# Mutating a nanobody against a Bacillota helix-turn-helix regulator

The target is a helix-turn-helix transcriptional regulator from Bacillota: MSVSYKDLGIKIKNSRKEKNITTKTFAKLLNISVGQLSNIENGNYDVFKLELLYKISDLLDIPLEELLELNINYLKSFLDTTANNSKAQSNYITKLTNTLVISFLAVISNYNYDKNKAEVICNHLIKELNFVKKIHKD

The starting nanobody, numbered sequentially rather than by an antibody scheme: QVQLVESGGGLVQAGGSLRLSCAASGFTFSSYTNYWYRQAPGKEREWVAAILRRDGSTEYADSVKGRFTISRDNAKNTVYLQMNSLKPEDTAVYYCYVIKGGQYWGQGTQVTVSA

The predicted pose of the binder on its target:
């Protein structure tokens, strides 16, 4: 693994302990082994999925953006899902994700990266994604 | 102010059933994962069941799986624990528990299962 998740793992572990959830219970709730959870909390886990982070975020009641501290390298690594999936499938998802990020940055650069305008633009993009989701459901 | 009030505990014979309730005020249960814990005499408090905020899925400790069912009534803002096929080892004080930034515990309800 070329990226250390030490700070993330420590935050997860400390938050879990503070909120009175044992390692055994937390692993059960996440549907992973105690060994996998230990690796995650020690920052040594090389199979890391965004869905697992959403579950951790929900169980500890810590928003995902706060948990990650907006570290883009963590996000890329989570989206790749490379440890257990096809590299070709992960590569196209990574490429599409990077294209969206670059497009978003290009748009907000027109506003000199103003925080309030960037948030408005981001919320509009999320709204459009939710709209596409509704149409697909028929 | 966040409050959790348990009810439905009591004395029951082995093989019997009880339904515990936890009514919440000051917040909406469906926005948070809801837990049941219990503490038997001389033992540490242990997790029993949870209903997850994300999708409403349920998880159980191995010792109660198949006998206990956690459920939620969103209209009444209440979480339930249906306990079937009760055993003397299920004797404990049962606590409703929620993580909402901090930790919130109910005061507990006593369940006693006689042989």
């Amino acid at each position: 693994m070329s990226v250390s998740y030490k700070d993330l793992g420590i935050k997860i572990k400390n938050s879990r302990k503070e909120k009175n959830i044992t390692t055994k219970t937390f692993a059960k709730l996440l549907n992973i082994s105690v060994g996998q959870l230990s690796n995650i909390e020690n920052g040594n886990y090389d199979v890391f999925k965004l869905e697992l982070l959403y579950k951790i975020s929900d169980l500890l009641d810590i928003p995902l953006e706060e948990l990650l501290e907006l570290n883009i390298n963590y996000l890329k690594s989570f989206l790749d899902t490379t440890a257990n999936n096809s590299k070709a499938q992960s590569n196209y998802i990574t490429k599409l994700t990077n294209t969206l990020v670059i497009s978003f940055l290009a748009v907000i650069s027109n506003y000199n990266y103003d925080k309030n305008k960037a948030e408005v633009i981001c919320n509009h993009l999320i709204k459009e994604l939710n709209f596409v989701k509704k149409i697909h459901k028929d | 102010q966040v409050q959790l009030v348990e009810s439905g505990g009591g004395l029951v014979q082995a093989g019997g059933s009880l339904r515990l309730s936890c009514a919440a005020s000051g917040f909406t249960f469906s926005s948070y994962t809801n837990y049941w814990y219990r503490q038997a005499p001389g033992k540490e408090r242990e997790w029993v069941a949870a209903i997850l905020r994300r999708d409403g899925s349920t998880e159980y400790a191995d010792s109660v799986k198949g006998r206990f069912t956690i459920s939620r009534d969103n209209a009444k803002n209440t979480v339930y624990l249906q306990m079937n096929s009760l055993k003397p080892e299920d004797t404990a004080v049962y606590y409703c528990y929620v993580i909402k930034g901090g930790q919130y515990w109910g005061q507990g309800t006593q369940v006693t299962v006689s042989a």

None of these binders has been made or tested; all structures and binding effects are computed predictions.

## 1. Positions 50, 54 and 59

Would A to Y at position 50, R to L at 54 and E to Y at 59 make a stronger or weaker binder?

Prediction: Much weaker, it seems.

The mutant has no reliable pose. Leucine cannot keep R54's salt bridge to target D58, and two tyrosines may crowd target L29. The starting design remains the template, meaning the best so far.

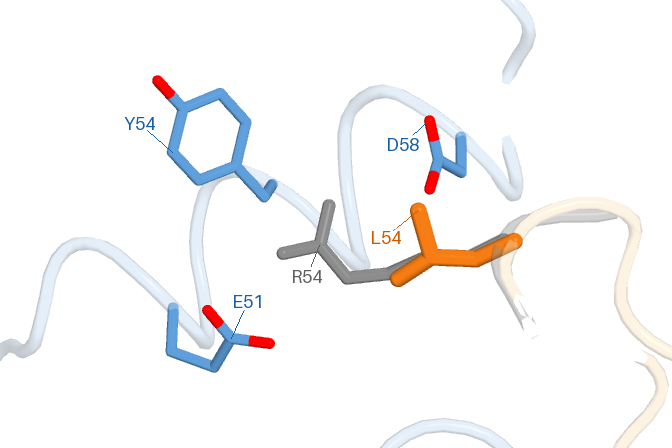
R to L at 54, overlaid on the template's pose near target Y54 and D58, with the old side chain gray, the new orange and target residues blue. The close-ups each come from a single predicted structure, whose polar contacts are dashed; the text goes by what most predictions agree on, which may be fewer bonds.

## 2. Positions 52, 53, 54 and 103

How is affinity affected by L to F at position 52, R to K at 53, R to H at 54 and Q to G at 103?

Prediction: No discernible effect.

In CDR2, F52 still rests on target L59, K53 pairs with target D58 instead of D61, and H54 loses its salt bridge. G103 gives up contact with target E18 and K19, but binder G101 gains a backbone hydrogen bond to K19, perhaps compensating. The template stays.

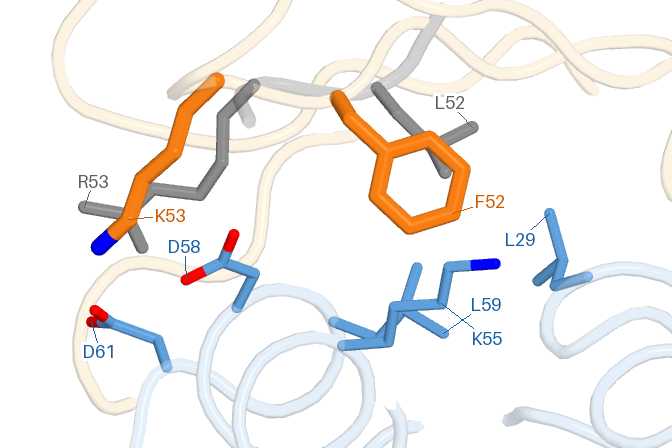
R to K at 53 and L to F at 52, near target D58, L59 and D61.

## 3. Positions 32, 35 and 52

What would you anticipate from Y to H at position 32, Y to P at 35 and L to F at 52?

Prediction: A steep decline in binding.

No convincing complex emerges. Y32 had rested on target D61, while Y35 skimmed target I21, L29 and L59. Since F52 is tolerated in mutant 2, suspicion falls on the CDR1 mutations, especially proline, which can disrupt a strand.

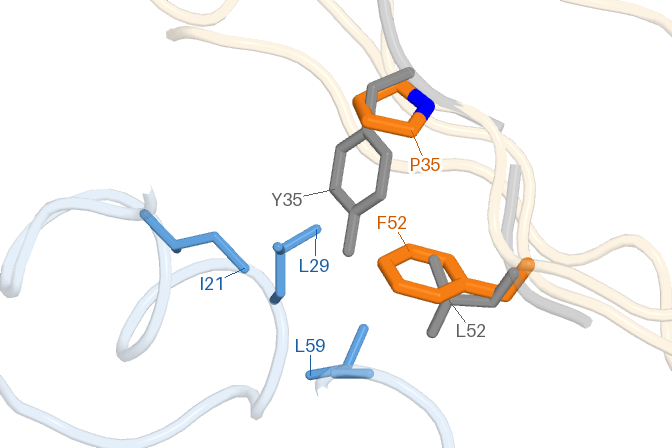
L to F at 52 and Y to P at 35, overlaid on the template's pose near target I21, L29 and L59.

## 4. Positions 52, 54 and 97

Is a mutant with L to I at position 52, R to G at 54 and Y to F at 97 a weaker or stronger partner?

Prediction: Far weaker, it appears.

The pose becomes uncertain. Glycine removes the side chain that met target Y54 and D58, and phenylalanine lacks the hydroxyl for Y97's hydrogen bond to the target's K19 backbone. Either loss could matter.

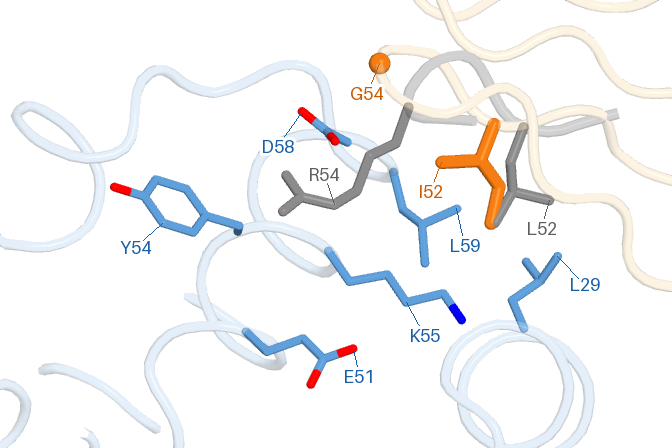
L to I at 52 and R to G at 54, near target Y54, D58 and L59.

## 5. Position 103

Thinking about Q to K at position 103: worth it?

Prediction: Not for binding; no change is expected.

Like glutamine, this CDR3 lysine hydrogen-bonds to the target's E18 backbone and lies against its K19. Both side chains are long donors and seem interchangeable here. The template keeps Q103.

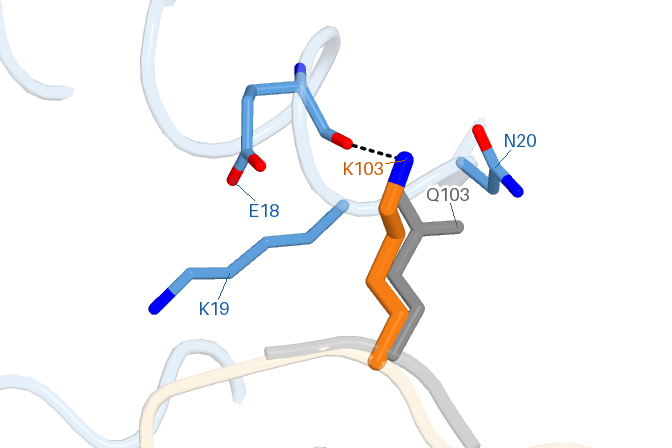
Q to K at 103, near target E18, K19 and N20.

## 6. Position 59

What happens to binding with E to P at position 59?

Prediction: It likely goes up.

This CDR2 residue sits against target L29 before and after, and nonpolar proline plausibly suits a leucine better than charged glutamate does. Binder K65 also no longer lies near the like-charged target K28. This mutant becomes the template.

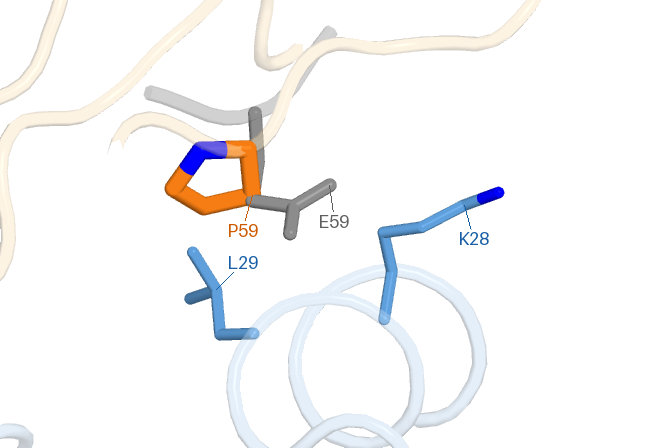
E to P at 59, near target K28 and L29.

## 7. Position 52

Would L to I at position 52 give a stronger or weaker candidate?

Prediction: Neither; it seems equivalent.

Isoleucine settles against target L29 and L59, which leucine only grazes in this template, and binder R53 gains a hydrogen bond to the target's D58 backbone. However, binder K65 returns near target K28, possibly offsetting the gains. L52 stays.

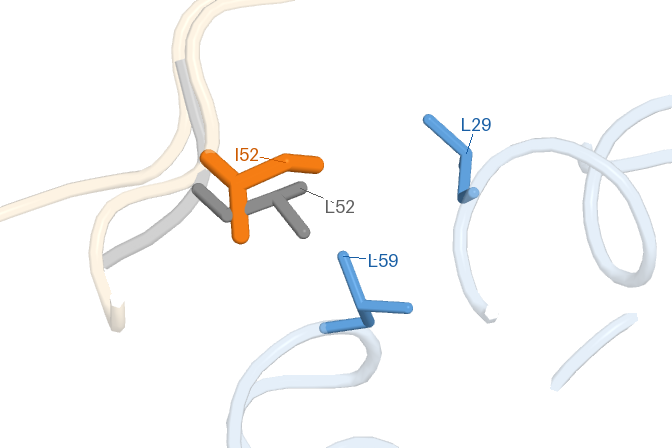
L to I at 52, near target L29 and L59.

## 8. Position 32

How does Y to R at position 32 affect affinity?

Prediction: Affinity decreases.

Tyrosine's packing on target D61 gives way to a salt bridge. That looks attractive, but binder R53 already pairs with D61 in the template, so another arginine may be competing for the same acid. Y32 stays.

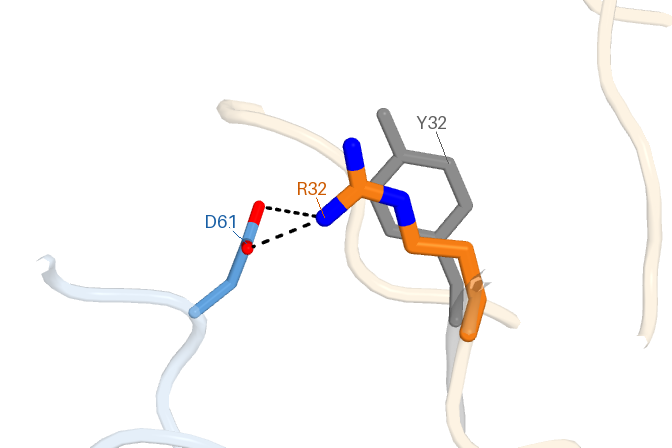
Y to R at 32, near target D61.

## 9. Positions 33, 53 and 97

If you tried T to I at position 33, R to K at 53 and Y to Q at 97, what would you expect?

Prediction: A decline in binding.

I33 makes fuller contact with target D58 and L59, but K53 no longer reaches target D61, and Q97 loses the hydrogen bond to the target's K19 backbone. Binder Y37 and Q103 also lose theirs to target N20. These losses probably outweigh the packing and a new bond from binder G101 to K19.

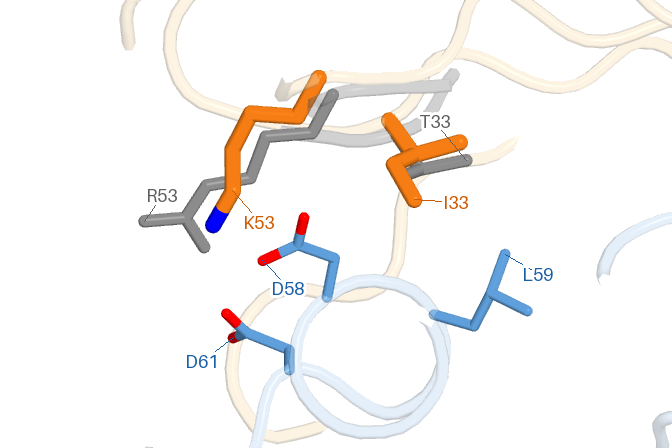
R to K at 53 and T to I at 33, near target D58, L59 and D61.

## 10. Positions 35, 50 and 101

Do Y to R at position 35, A to M at 50 and G to S at 101 make a weaker or stronger partner?

Prediction: Much weaker, apparently.

No dependable pose is found. In the template, Y35 hydrogen-bonds to the target's L59 backbone, A50 brushes target L29, and G101's backbone bonds to target D61. Added charge and bulk near the leucines may be unwelcome, or CDR3 may need its glycine.

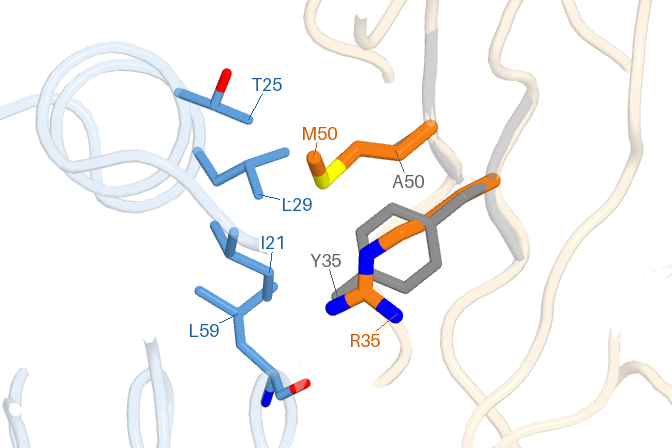
Y to R at 35 and A to M at 50, overlaid on the template's pose near target L29 and L59.

## 11. Positions 32, 50 and 52

Are Y to F at position 32, A to L at 50 and L to G at 52 worth trying?

Prediction: Probably not; binding is expected to fall sharply.

The mutant lacks a credible pose. It removes a hydroxyl near target D61, strips a side chain beside target L29 and L59, and again enlarges A50. Room at 50 may be scarce, though no mutant tests that alone.

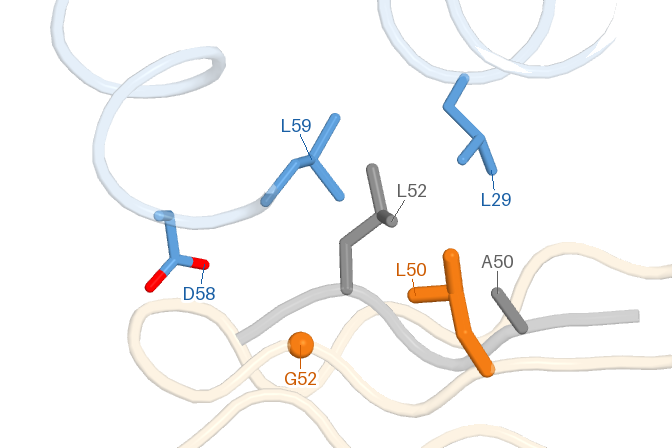
A to L at 50 and L to G at 52, near target L29 and L59.

## 12. Positions 32, 52, 53 and 54

What happens to binding with Y to R at position 32, L to F at 52, R to Y at 53 and R to P at 54?

Prediction: It likely drops a long way.

The complex cannot be placed with confidence. Tyrosine cannot reproduce R53's salt bridges to target D58 and D61. Proline lacks R54's reach toward target Y54 and may also distort CDR2.

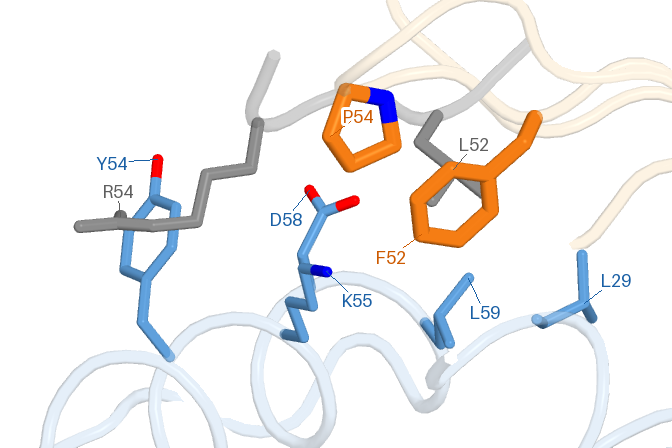
L to F at 52 and R to P at 54, near target Y54, D58 and L59.

## 13. Positions 32, 33 and 100

Would Y to L at position 32, T to S at 33 and K to R at 100 give a stronger or weaker candidate?

Prediction: Far weaker, it seems.

L32 loses tyrosine's steady contact with target D61, while S33 and R100 stay as peripheral as their predecessors. Binder K65 again approaches target K28. The loss at 32 is a plausible cause, though the contacts hardly explain so large a drop.

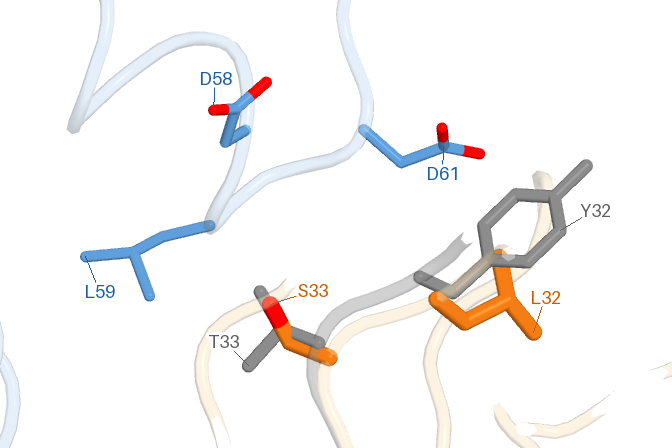
T to S at 33 and Y to L at 32, near target D58, L59 and D61.

## 14. Positions 50, 54, 59 and 100

How does affinity respond to A to Y at position 50, R to V at 54, P to A at 59 and K to Y at 100?

Prediction: Affinity decreases greatly.

There is no trustworthy pose. The mutant abandons the favorable proline against target L29, adds bulk at 50 and shortens the side chain meeting target Y54 and D58. K100 had only skimmed target D61. The blame cannot be apportioned.

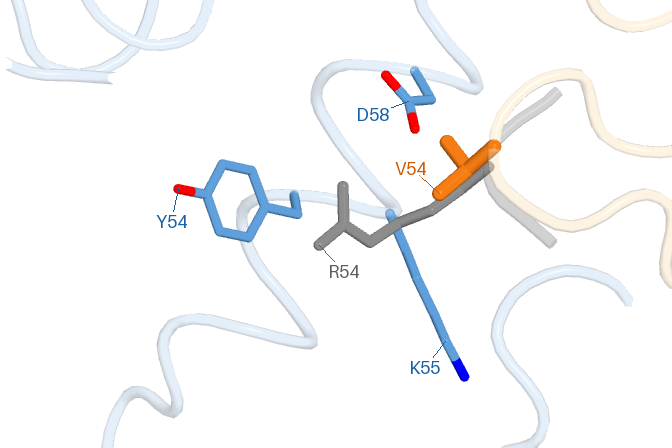
R to V at 54, overlaid on the template's pose near target Y54, K55 and D58.

## 15. Positions 32, 53, 54 and 103

What would you anticipate from Y to R at position 32, R to S at 53, R to W at 54 and Q to G at 103?

Prediction: An improvement in binding.

R32 takes over R53's salt bridges to target D58 and D61 and hydrogen-bonds to the D58 backbone. Little S53 also bonds to D58, while W54 spreads its ring over target K55, D58 and L59. Binder Y97 gains a hydrogen bond to target N20. The gain comes despite G103 leaving the interface, Y35 losing its bond to target L59, and P59 slipping off target L29.

R32 alone is unfavorable in mutant 8, so it may need the room S53 provides, although no single mutation can take the credit. All four enter the template.

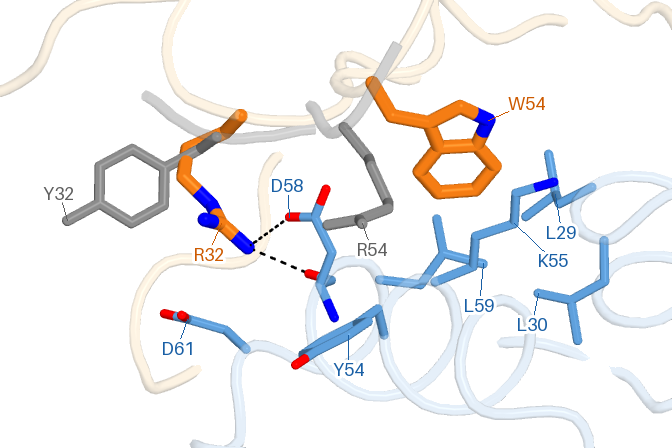
R to W at 54 and Y to R at 32, near target K55, D58, L59 and D61.

## 16. Positions 32, 33, 53 and 100

Is a mutant with R to K at position 32, T to D at 33, S to G at 53 and K to S at 100 a weaker or stronger partner?

Prediction: Much weaker, it appears.

No clear pose survives. Aspartate replaces a threonine resting on target L59, bringing negative charge near target D58 and D61. Lysine may not match R32's bonding network, and glycine lacks S53's hydroxyl.

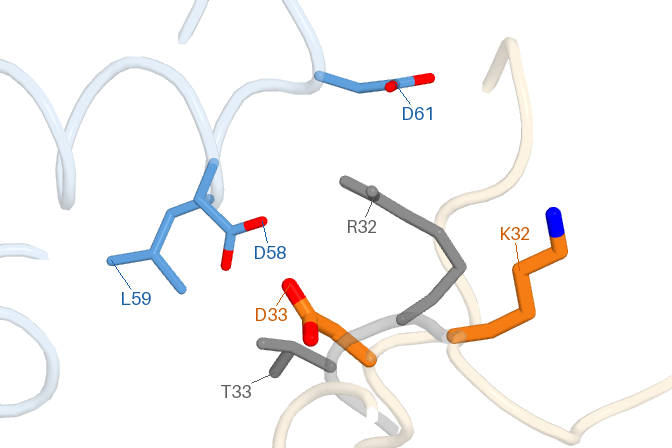
R to K at 32 and T to D at 33, near target D58, L59 and D61.

## 17. Positions 32, 52, 53 and 54

Thinking about R to Y at position 32, L to W at 52, S to R at 53 and W to R at 54: worth it?

Prediction: Probably not; a large fall in binding is expected.

Restoring Y32, R53 and R54 brings back their earlier contacts around target D58 and D61. W52 now covers target K55, D58 and L59, as W54 did, but binder T33 and Y35 lose their packing on the target's leucines. Similar contacts from a different position apparently do not substitute.

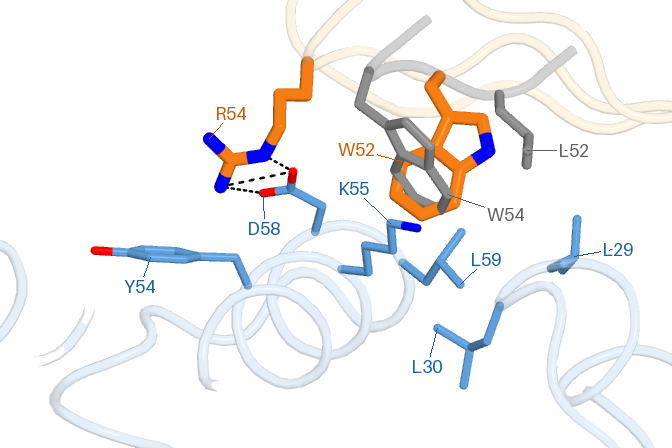
W to R at 54 and L to W at 52, near target K55, D58 and L59.

## 18. Positions 34, 52 and 102

What happens to binding with N to M at position 34, L to I at 52 and G to S at 102?

Prediction: It likely goes up.

I52 rests on target L29 as leucine did, and positions 34 and 102 make no lasting target contact before or after. Binder P59 regains L29 as binder W47 leaves it, and binder D62 adds a salt bridge to target K24. With I52 neutral in mutant 7, the others may help indirectly by shaping the loops. This mutant becomes the template.

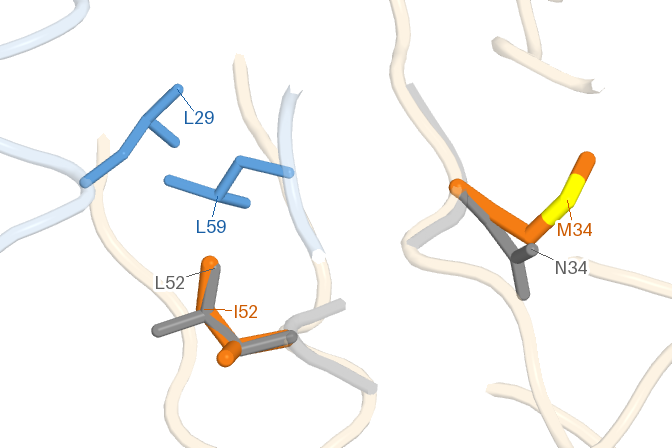
L to I at 52 and N to M at 34, with target L29 and L59.

## What this target wants

Mutant 18 is the best overall, with a confidently modelled interface and much better predicted binding than the start: QVQLVESGGGLVQAGGSLRLSCAASGFTFSSRTMYWYRQAPGKEREWVAAIISWDGSTPYADSVKGRFTISRDNAKNTVYLQMNSLKPEDTAVYYCYVIKGSGYWGQGTQVTVSA

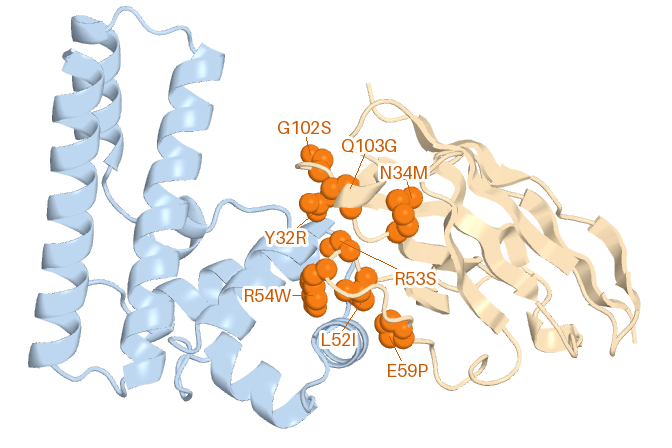
The final complex, with the target pale blue, the binder pale orange and side chains that differ from the start as orange spheres.

At the target's acidic D58 and D61, the predictions favor arginine at binder position 32, provided it comes with its companions: a small hydrogen-bonding serine at 53 and a broad tryptophan at 54.

Around the target's L29 and L59, they favor uncharged packing from T33, Y35, leucine or isoleucine at 52, and proline at 59. Nearby, binder W47 rests on target T25 and K28, and acidic D62 pairs with target K24 and K28.

Along target K19 to I21, they favor keeping the binder's hydrogen-bonding Y37, Y97 and G101 and its nonpolar I99 and W105. Position 103 appears forgiving.

The predictions argue against arginines at both 32 and 53. More tentatively, since these only appear in combinations, they discourage bulk at 50, proline or arginine at 35, an acid at 33, tryptophan or glycine at 52, and replacing Y97.